# Side-chain changes in a minibinder against an Erysipelotrichaceae DRTGG domain-containing protein

The target is a DRTGG domain-containing protein from Erysipelotrichaceae.

Target sequence: MRADEITGAVHAVTLHTADAGWKEKEYSAAFATDLMSDALAMIQKSPESTVLITGLCNAQVLRTAEMLDVNLVIIVRGKHLSDLDLSIADEMNISLFSTDLTMYETCGILYEKGLHGI

Starting binder sequence: SPGLTKRERRKLNLALVQEGLRKKEELRRAGKLTKANIKALEDEHAAKTDDPEAVRFFIIIVNQ

This is the structural model for those sequences.
Amino acid sequence: MRADEITGAVHAVTLHTADAGWKEKEYSAAFATDLMSDALAMIQKSPESTVLITGLCNAQVLRTAEMLDVNLVIIVRGKHLSDLDLSIADEMNISLFSTDLTMYETCGILYEKGLHGI
Amino acid sequence: SPGLTKRERRKLNLALVQEGLRKKEELRRAGKLTKANIKALEDEHAAKTDDPEAVRFFIIIVNQ
Repeated sequence: MRADEITGAVHAVTLHTADAGWKEKEYSAAFATDLMSDALAMIQKSPESTVLITGLCNAQVLRTAEMLDVNLVIIVRGKHLSDLDLSIADEMNISLFSTDLTMYETCGILYEKGLHGI
Repeated sequence: SPGLTKRERRKLNLALVQEGLRKKEELRRAGKLTKANIKALEDEHAAKTDDPEAVRFFIIIVNQ
């Protein structure tokens, strides 16, 4: 599933985008968590094709995604990063999006479209 | 570590974090997830890296 299909499906707004070509990147799995320790423990096989879905909205999410080589993050419940936190994202080649949907709604829509779990 | 790319260094740091989290889960399953044993995991991690930021990150992560 392409990044632009994923973000479109959940009506996400752009917080930050990776390098040119981010729209065409293909994703094969998603992982949803509010605990970055779980993301670090569970996302192992194909992090560059795994979408991270979270209700956290802080620099810890960015550092976790960078460490994992996760490049697409969807923040749920309409949260937005501060300008300071977004300046950190400029260094990381990460695409960040925000949806007004809840985590369950976001996961449900993407799962029905064939983006399954890790 | 000299001679490693930035990406390779990140992968080594990730492996260390994942090992620490695996040990935490083993302690939890054994009924041994105490403050003293969590502190021991923190100290073990700090002994394996020379990066103060990596140590601070692990302390935040392991205490979640």

All structures, and all gains, losses and neutral effects described here, are computed rather than measured.

## 1. Binder position 14

With phenylalanine in place of Leu14, predicted binding falls below that of the starting design, which remains the baseline. In the binder's first helix, Leu14 packs against target Met67 and Leu68. Phenylalanine keeps these partners and reaches target Leu40, while binder Val17 gains contact with Met67. The added contacts do not explain the loss, though a rigid ring may fit less comfortably than leucine.

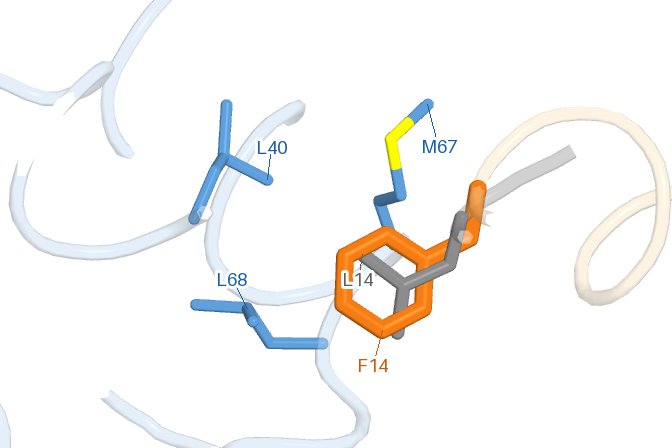
Phenylalanine (orange) in place of Leu14 (gray), with target Leu40, Met67 and Leu68 (blue). Throughout, dashed lines are the polar contacts of just the one model drawn; the description keeps to bonds found in a majority of the models.

## 2. Binder positions 18 and 64

Together, serine in place of Gln18 and leucine in place of Gln64 push predicted binding sharply downward. In the baseline, Gln18 hydrogen-bonds to the backbone of target Leu40, and Gln64, at the binder's C-terminus, hydrogen-bonds to target Met36, Ser37 and Gln60. The candidate has no reliable pose. Serine is short and leucine's side chain cannot hydrogen-bond, so either could be responsible.

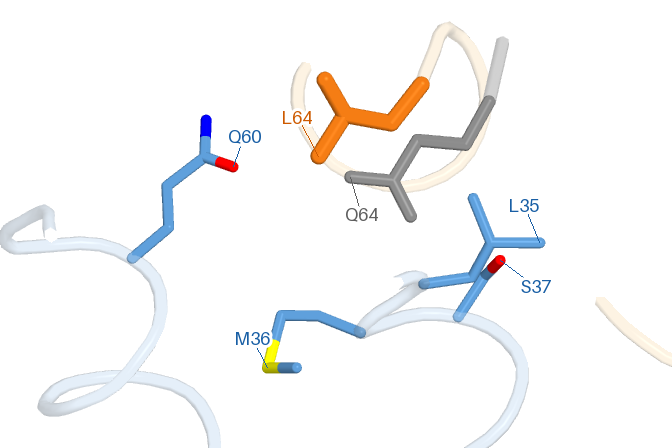
Leucine in place of Gln64, with target Leu35, Met36, Ser37 and Gln60.

## 3. Binder position 17

When introduced into the first helix, isoleucine in place of Val17 improves predicted binding and is carried into the baseline. Valine only grazes target Leu40 and Met67, whereas isoleucine packs against both. Binder Leu21 also gains contact with target Ala41. The extra carbon probably fills a small hydrophobic gap.

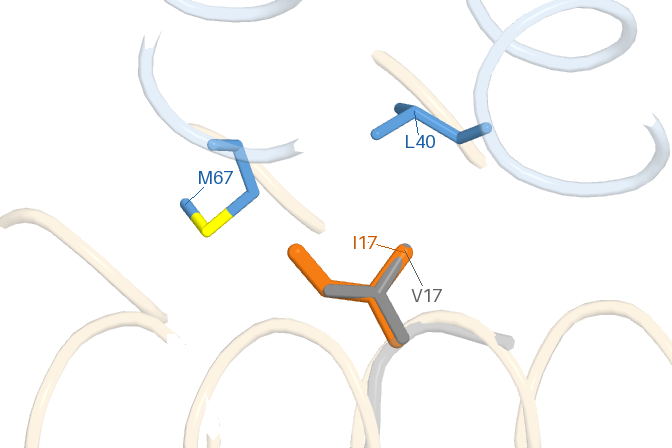
Isoleucine in place of Val17, with target Leu40 and Met67.

## 4. Binder position 61

With arginine in place of Ile61, binding is expected to be greatly reduced. From the third helix, Ile61 rests on target Met36, Ser37 and Leu40, but arginine merely brushes target Gln60. Binder Lys11, Ile17 and Gln64 also lose interactions. A long, charged side chain appears ill suited to this largely nonpolar patch.

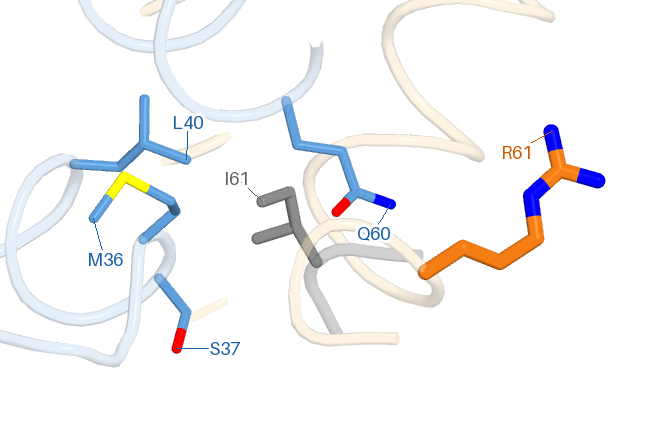
Arginine in place of Ile61, with target Met36, Ser37, Leu40 and Gln60.

## 5. Binder positions 14 and 18

Tyrosine in place of Leu14, combined with methionine in place of Gln18, drives computed binding far downward. Tyrosine retains leucine's packing, adds contact with target Leu40 and hydrogen-bonds to that residue's backbone and to target Gln44. Methionine trades glutamine's hydrogen bond for packing on target Leu40 and Ala41.

Elsewhere, binder Ile17 leaves Leu40, and the salt bridges from binder Arg7 to target Glu48 and binder Lys11 to target Asp69 disappear. As in candidate 1, a ring at position 14 may fit poorly, although methionine could share the blame.

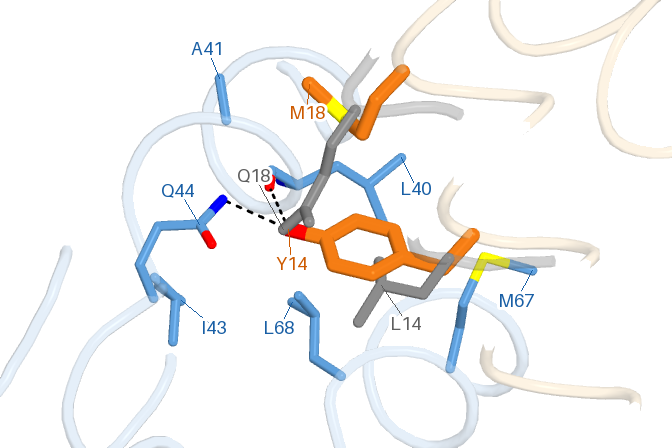
Tyrosine in place of Leu14 and methionine in place of Gln18, with target Leu40, Ala41, Gln44, Met67 and Leu68.

## 6. Binder position 61

When placed in the baseline, lysine in place of Ile61 severely impairs predicted binding. Isoleucine's packing on target Met36, Ser37 and Leu40 gives way to no lasting contact, and binder Gln64 loses its hydrogen bonds to target Met36 and Gln60. The parallel with arginine suggests that this site disfavors positive charge and that Ile61 helps position the C-terminus.

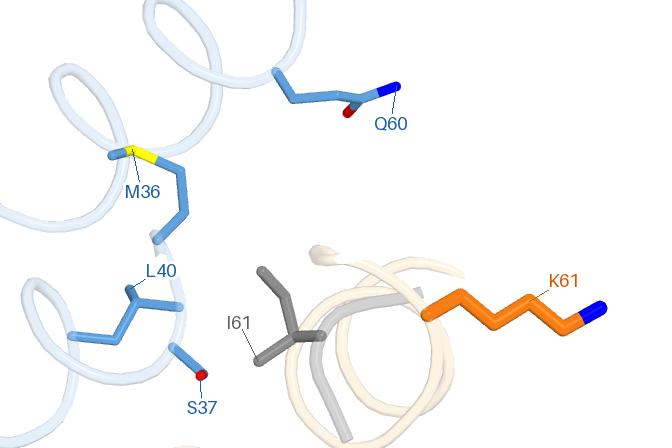
Lysine in place of Ile61, with target Met36, Ser37, Leu40 and Gln60.

## 7. Binder position 57

With valine in place of Phe57, modelled binding is much weaker. In the baseline, the ring extends from the third helix onto target Leu40, Arg63 and Met67. The candidate cannot be docked with confidence, plausibly because valine is too small to cover that surface.

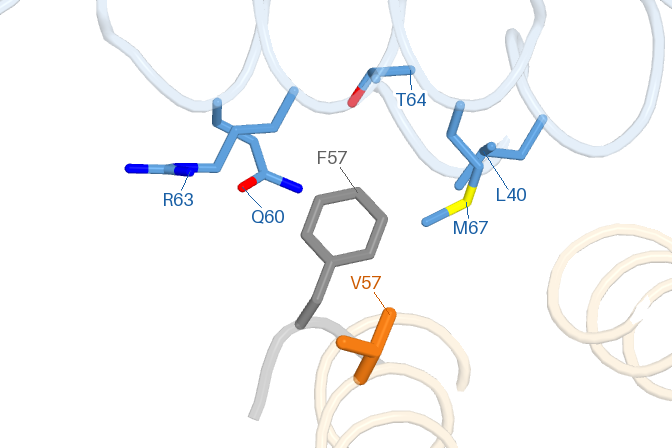
Valine in place of Phe57, with target Leu40, Gln60, Arg63, Thr64 and Met67.

## 8. Binder position 21

Lysine in place of Leu21 sends predicted binding steeply downward. Leu21, in the first helix, lies against target Ser37, Leu40 and Ala41, and no dependable complex emerges without it. Burying a charge against these uncharged residues is probably costly.

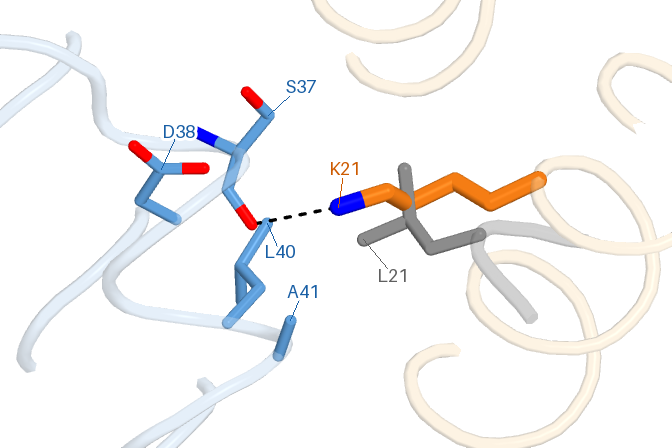
Lysine in place of Leu21, with target Ser37, Asp38, Leu40 and Ala41.

## 9. Binder positions 45 and 60

When introduced together, phenylalanine in place of His45 and proline in place of Ile60 improve predicted binding, and both join the baseline. Position 45, in the second helix, has no persistent target contact with either residue, and position 60 only skims target Gln60 before and after. However, binder Phe57 now packs on target Thr64, and binder Gln64 on target Ser37. The benefit may come from a subtle reshaping of the binder and cannot be assigned to either change.

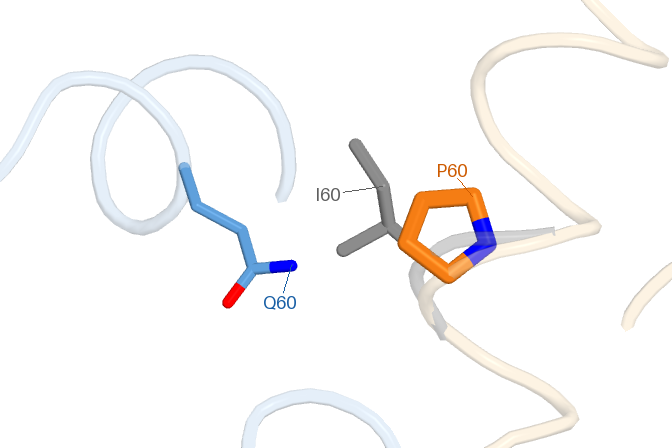
Proline in place of Ile60, with target Gln60.

## 10. Binder position 64

With leucine in place of Gln64 as the only change, predicted binding is greatly reduced. Glutamine hydrogen-bonds to the backbone of target Met36 and Ser37 and to the side chains of Ser37 and target Gln60. Leucine holds no stable contact, and binder Leu21 loses target Ala41. The amide thus appears to be an anchor, and its removal could suffice to explain candidate 2.

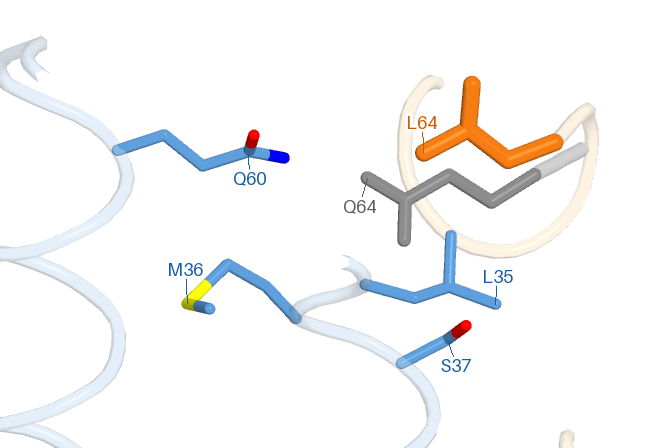
Leucine in place of Gln64, with target Leu35, Met36, Ser37 and Gln60.

## 11. Binder positions 10 and 61

Valine in place of Arg10, paired with threonine in place of Ile61, pushes computed binding far downward. From the first helix, Arg10 packs on target Glu66 and Met67, hydrogen-bonds to the Glu66 backbone and forms a salt bridge with target Asp69. The candidate yields no trustworthy pose. Valine removes that charge and reach, while threonine offers less hydrophobic surface to target Met36 and Leu40, but their effects are not separated.

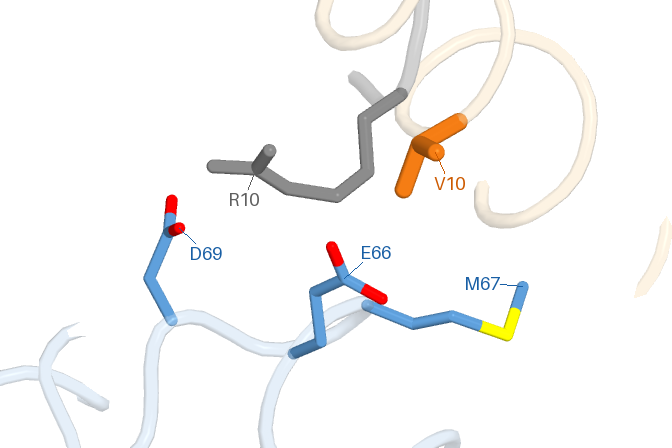
Valine in place of Arg10, with target Glu66, Met67 and Asp69.

## 12. Binder positions 7 and 57

When added to the baseline, asparagine in place of Arg7 and histidine in place of Phe57 strongly impair predicted binding. Asparagine forfeits the salt bridge to target Asp69. Histidine, smaller and more polar than phenylalanine, keeps target Arg63 but loses Leu40, Thor64's neighboring surface and Met67. Binder Phe58 moves onto Arg63 and Met67, apparently without compensating. Either change could contribute.

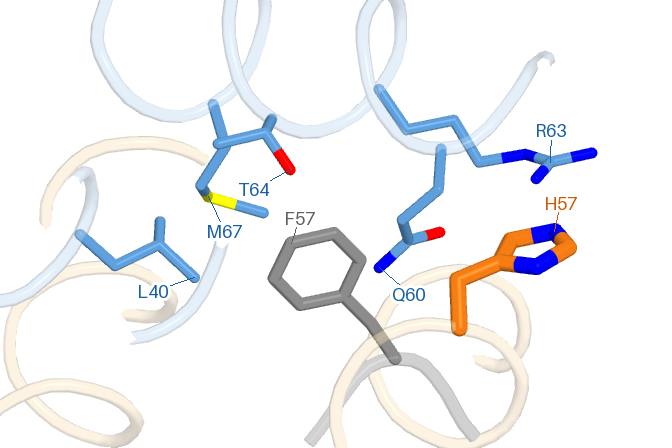
Histidine in place of Phe57, with target Leu40, Gln60, Arg63, Thr64 and Met67.

## 13. Binder positions 10 and 57

With tyrosine in place of Arg10 and methionine in place of Phe57, binding is expected to be far weaker. No convincing pose is found, so the new contacts are unknown. Tyrosine cannot form arginine's salt bridge to target Asp69, and flexible methionine lacks the flat face that covers target Leu40, Arg63, Thr64 and Met67. The share of each is unresolved.

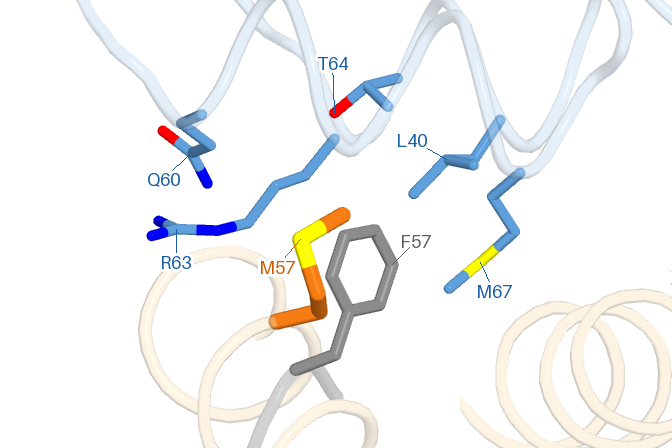
Methionine in place of Phe57, with target Leu40, Gln60, Arg63, Thr64 and Met67.

## 14. Binder positions 10 and 17

Leucine in place of both Arg10 and Ile17 moves predicted binding sharply downward. Leu10 retains only packing on target Glu66, and Leu17 only on target Leu40, so both let go of target Met67. Binder Phe57 loses target Leu40 and Thr64, although binder Lys6 gains a salt bridge to Glu66 and binder Phe58 reaches Met67. Disturbed packing around Met67 is a plausible cause.

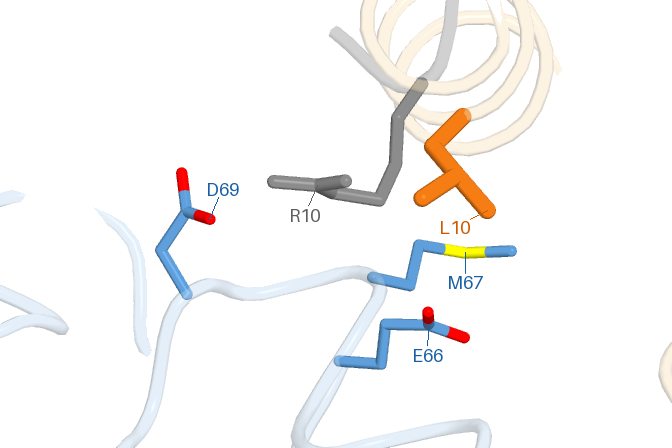
Leucine in place of Arg10, with target Glu66, Met67 and Asp69.

## 15. Binder positions 13 and 64

When combined, leucine in place of Asn13 and asparagine in place of Gln64 greatly impair modelled binding. Leu13 packs on target Met67, which Asn13 scarcely reaches, but Asn64 keeps none of glutamine's hydrogen bonds. The binder shifts, and its Phe58 replaces Phe57 on target Leu40. The shorter amide may fail to reach its partners, though Leu13 could also drive the shift.

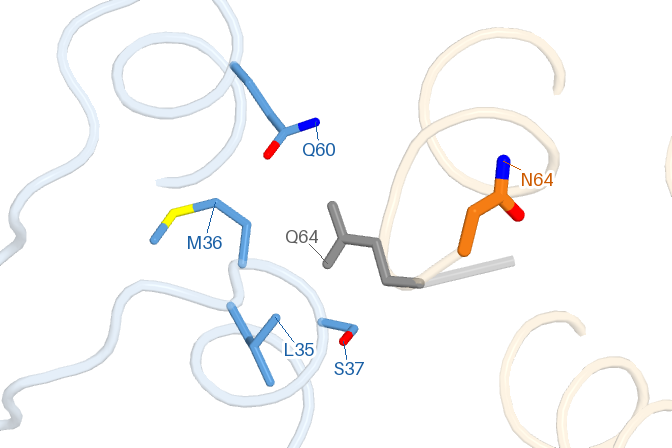
Asparagine in place of Gln64, with target Leu35, Met36, Ser37 and Gln60.

## 16. Binder positions 18 and 62

With arginine in place of Gln18 and isoleucine in place of Val62, predicted binding is enhanced, and both changes enter the baseline. Arginine preserves the hydrogen bond to the target Leu40 backbone, adds another to the backbone of target Ile43 and packs on target Gln44, while binder Leu21 loses Leu40 and Ala41. Position 62 has no sustained target contact either way. Arginine's reach into the target loop is an attractive explanation, but it is not tested alone.

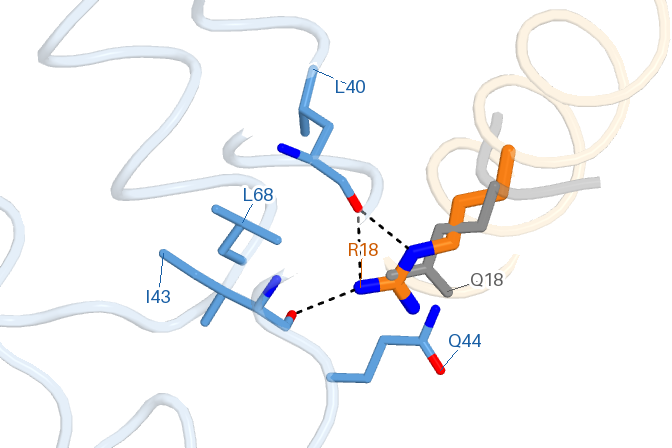
Arginine in place of Gln18, with target Leu40, Ile43, Gln44 and Leu68.

## 17. Binder positions 10 and 60

Isoleucine in place of Arg10, with leucine in place of Pro60, leaves predicted binding about level, and the baseline stands. Ile10 gives up arginine's polar interactions but still packs on target Glu66 and Met67. Leu60, like proline, hardly meets target Gln60. Binder Lys11 gains a salt bridge to target Asp69 and a hydrogen bond to the Met67 backbone, perhaps compensating. Arg10 therefore seems replaceable in this setting.

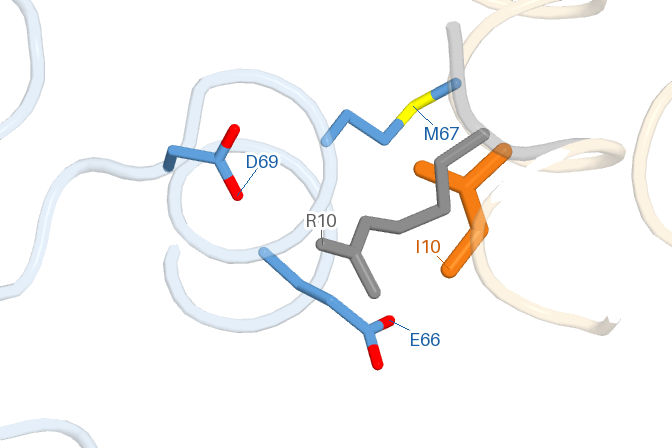
Isoleucine in place of Arg10, with target Glu66, Met67 and Asp69.

## 18. Binder positions 6 and 11

When introduced into the first helix, proline in place of Lys6 and glutamine in place of Lys11 have no clear effect on predicted binding, and neither is retained. Neither lysine consistently contacts the target in this baseline, nor does the proline. Gln11 hydrogen-bonds to target Asp69, which may add little because binder Arg7 and Arg10 already engage it.

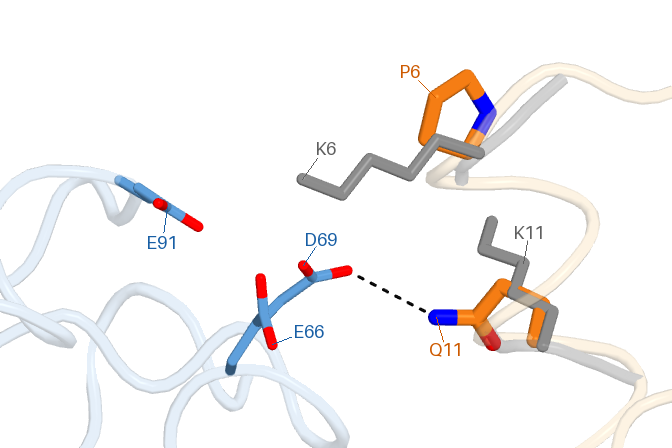
Proline in place of Lys6 and glutamine in place of Lys11, with target Glu66, Asp69 and Glu91.

## Final design and target preferences

The best design is candidate 16, carrying Ile17, Arg18, Phe45, Pro60 and Ile62. Its interface is modelled with confidence, and its predicted binding is far better than that of the starting design.

Final binder sequence: SPGLTKRERRKLNLALIREGLRKKEELRRAGKLTKANIKALEDEFAAKTDDPEAVRFFIPIINQ

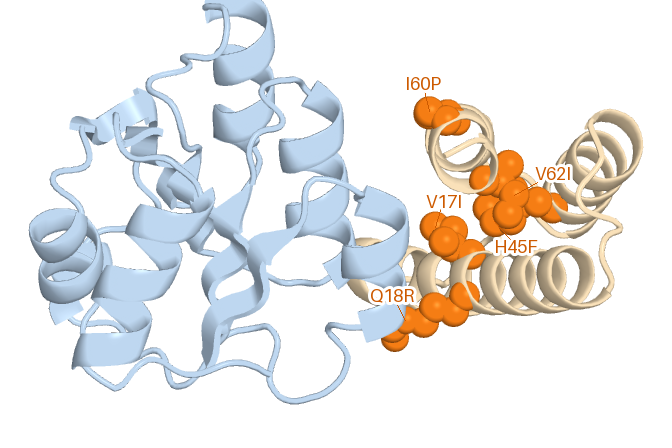
The final complex, with the target in pale blue, the binder in pale orange and side chains that differ from the start as orange spheres.

The predictions favor closely fitted hydrophobic side chains over the target surface around Met36, Leu40, Met67 and Leu68. On the binder, these are leucine at 14 and 21, isoleucine at 17 and 61, and phenylalanine at 57. Around them, the models favor polar groups with sufficient reach: glutamine at 64 for target Met36, Ser37 and Gln60, and probably arginine at 18 for the backbone of target Leu40 and Ile43. Binder Arg7 and Arg10 pair with target Asp69, although isoleucine can serve at 10 in a design where Lys11 takes up the salt bridge.

The predictions argue against positive charge at binder positions 21 and 61, aromatic rings at 14, a small side chain at 57 and loss of the glutamine at 64. Additional contacts do not by themselves ensure better predicted binding.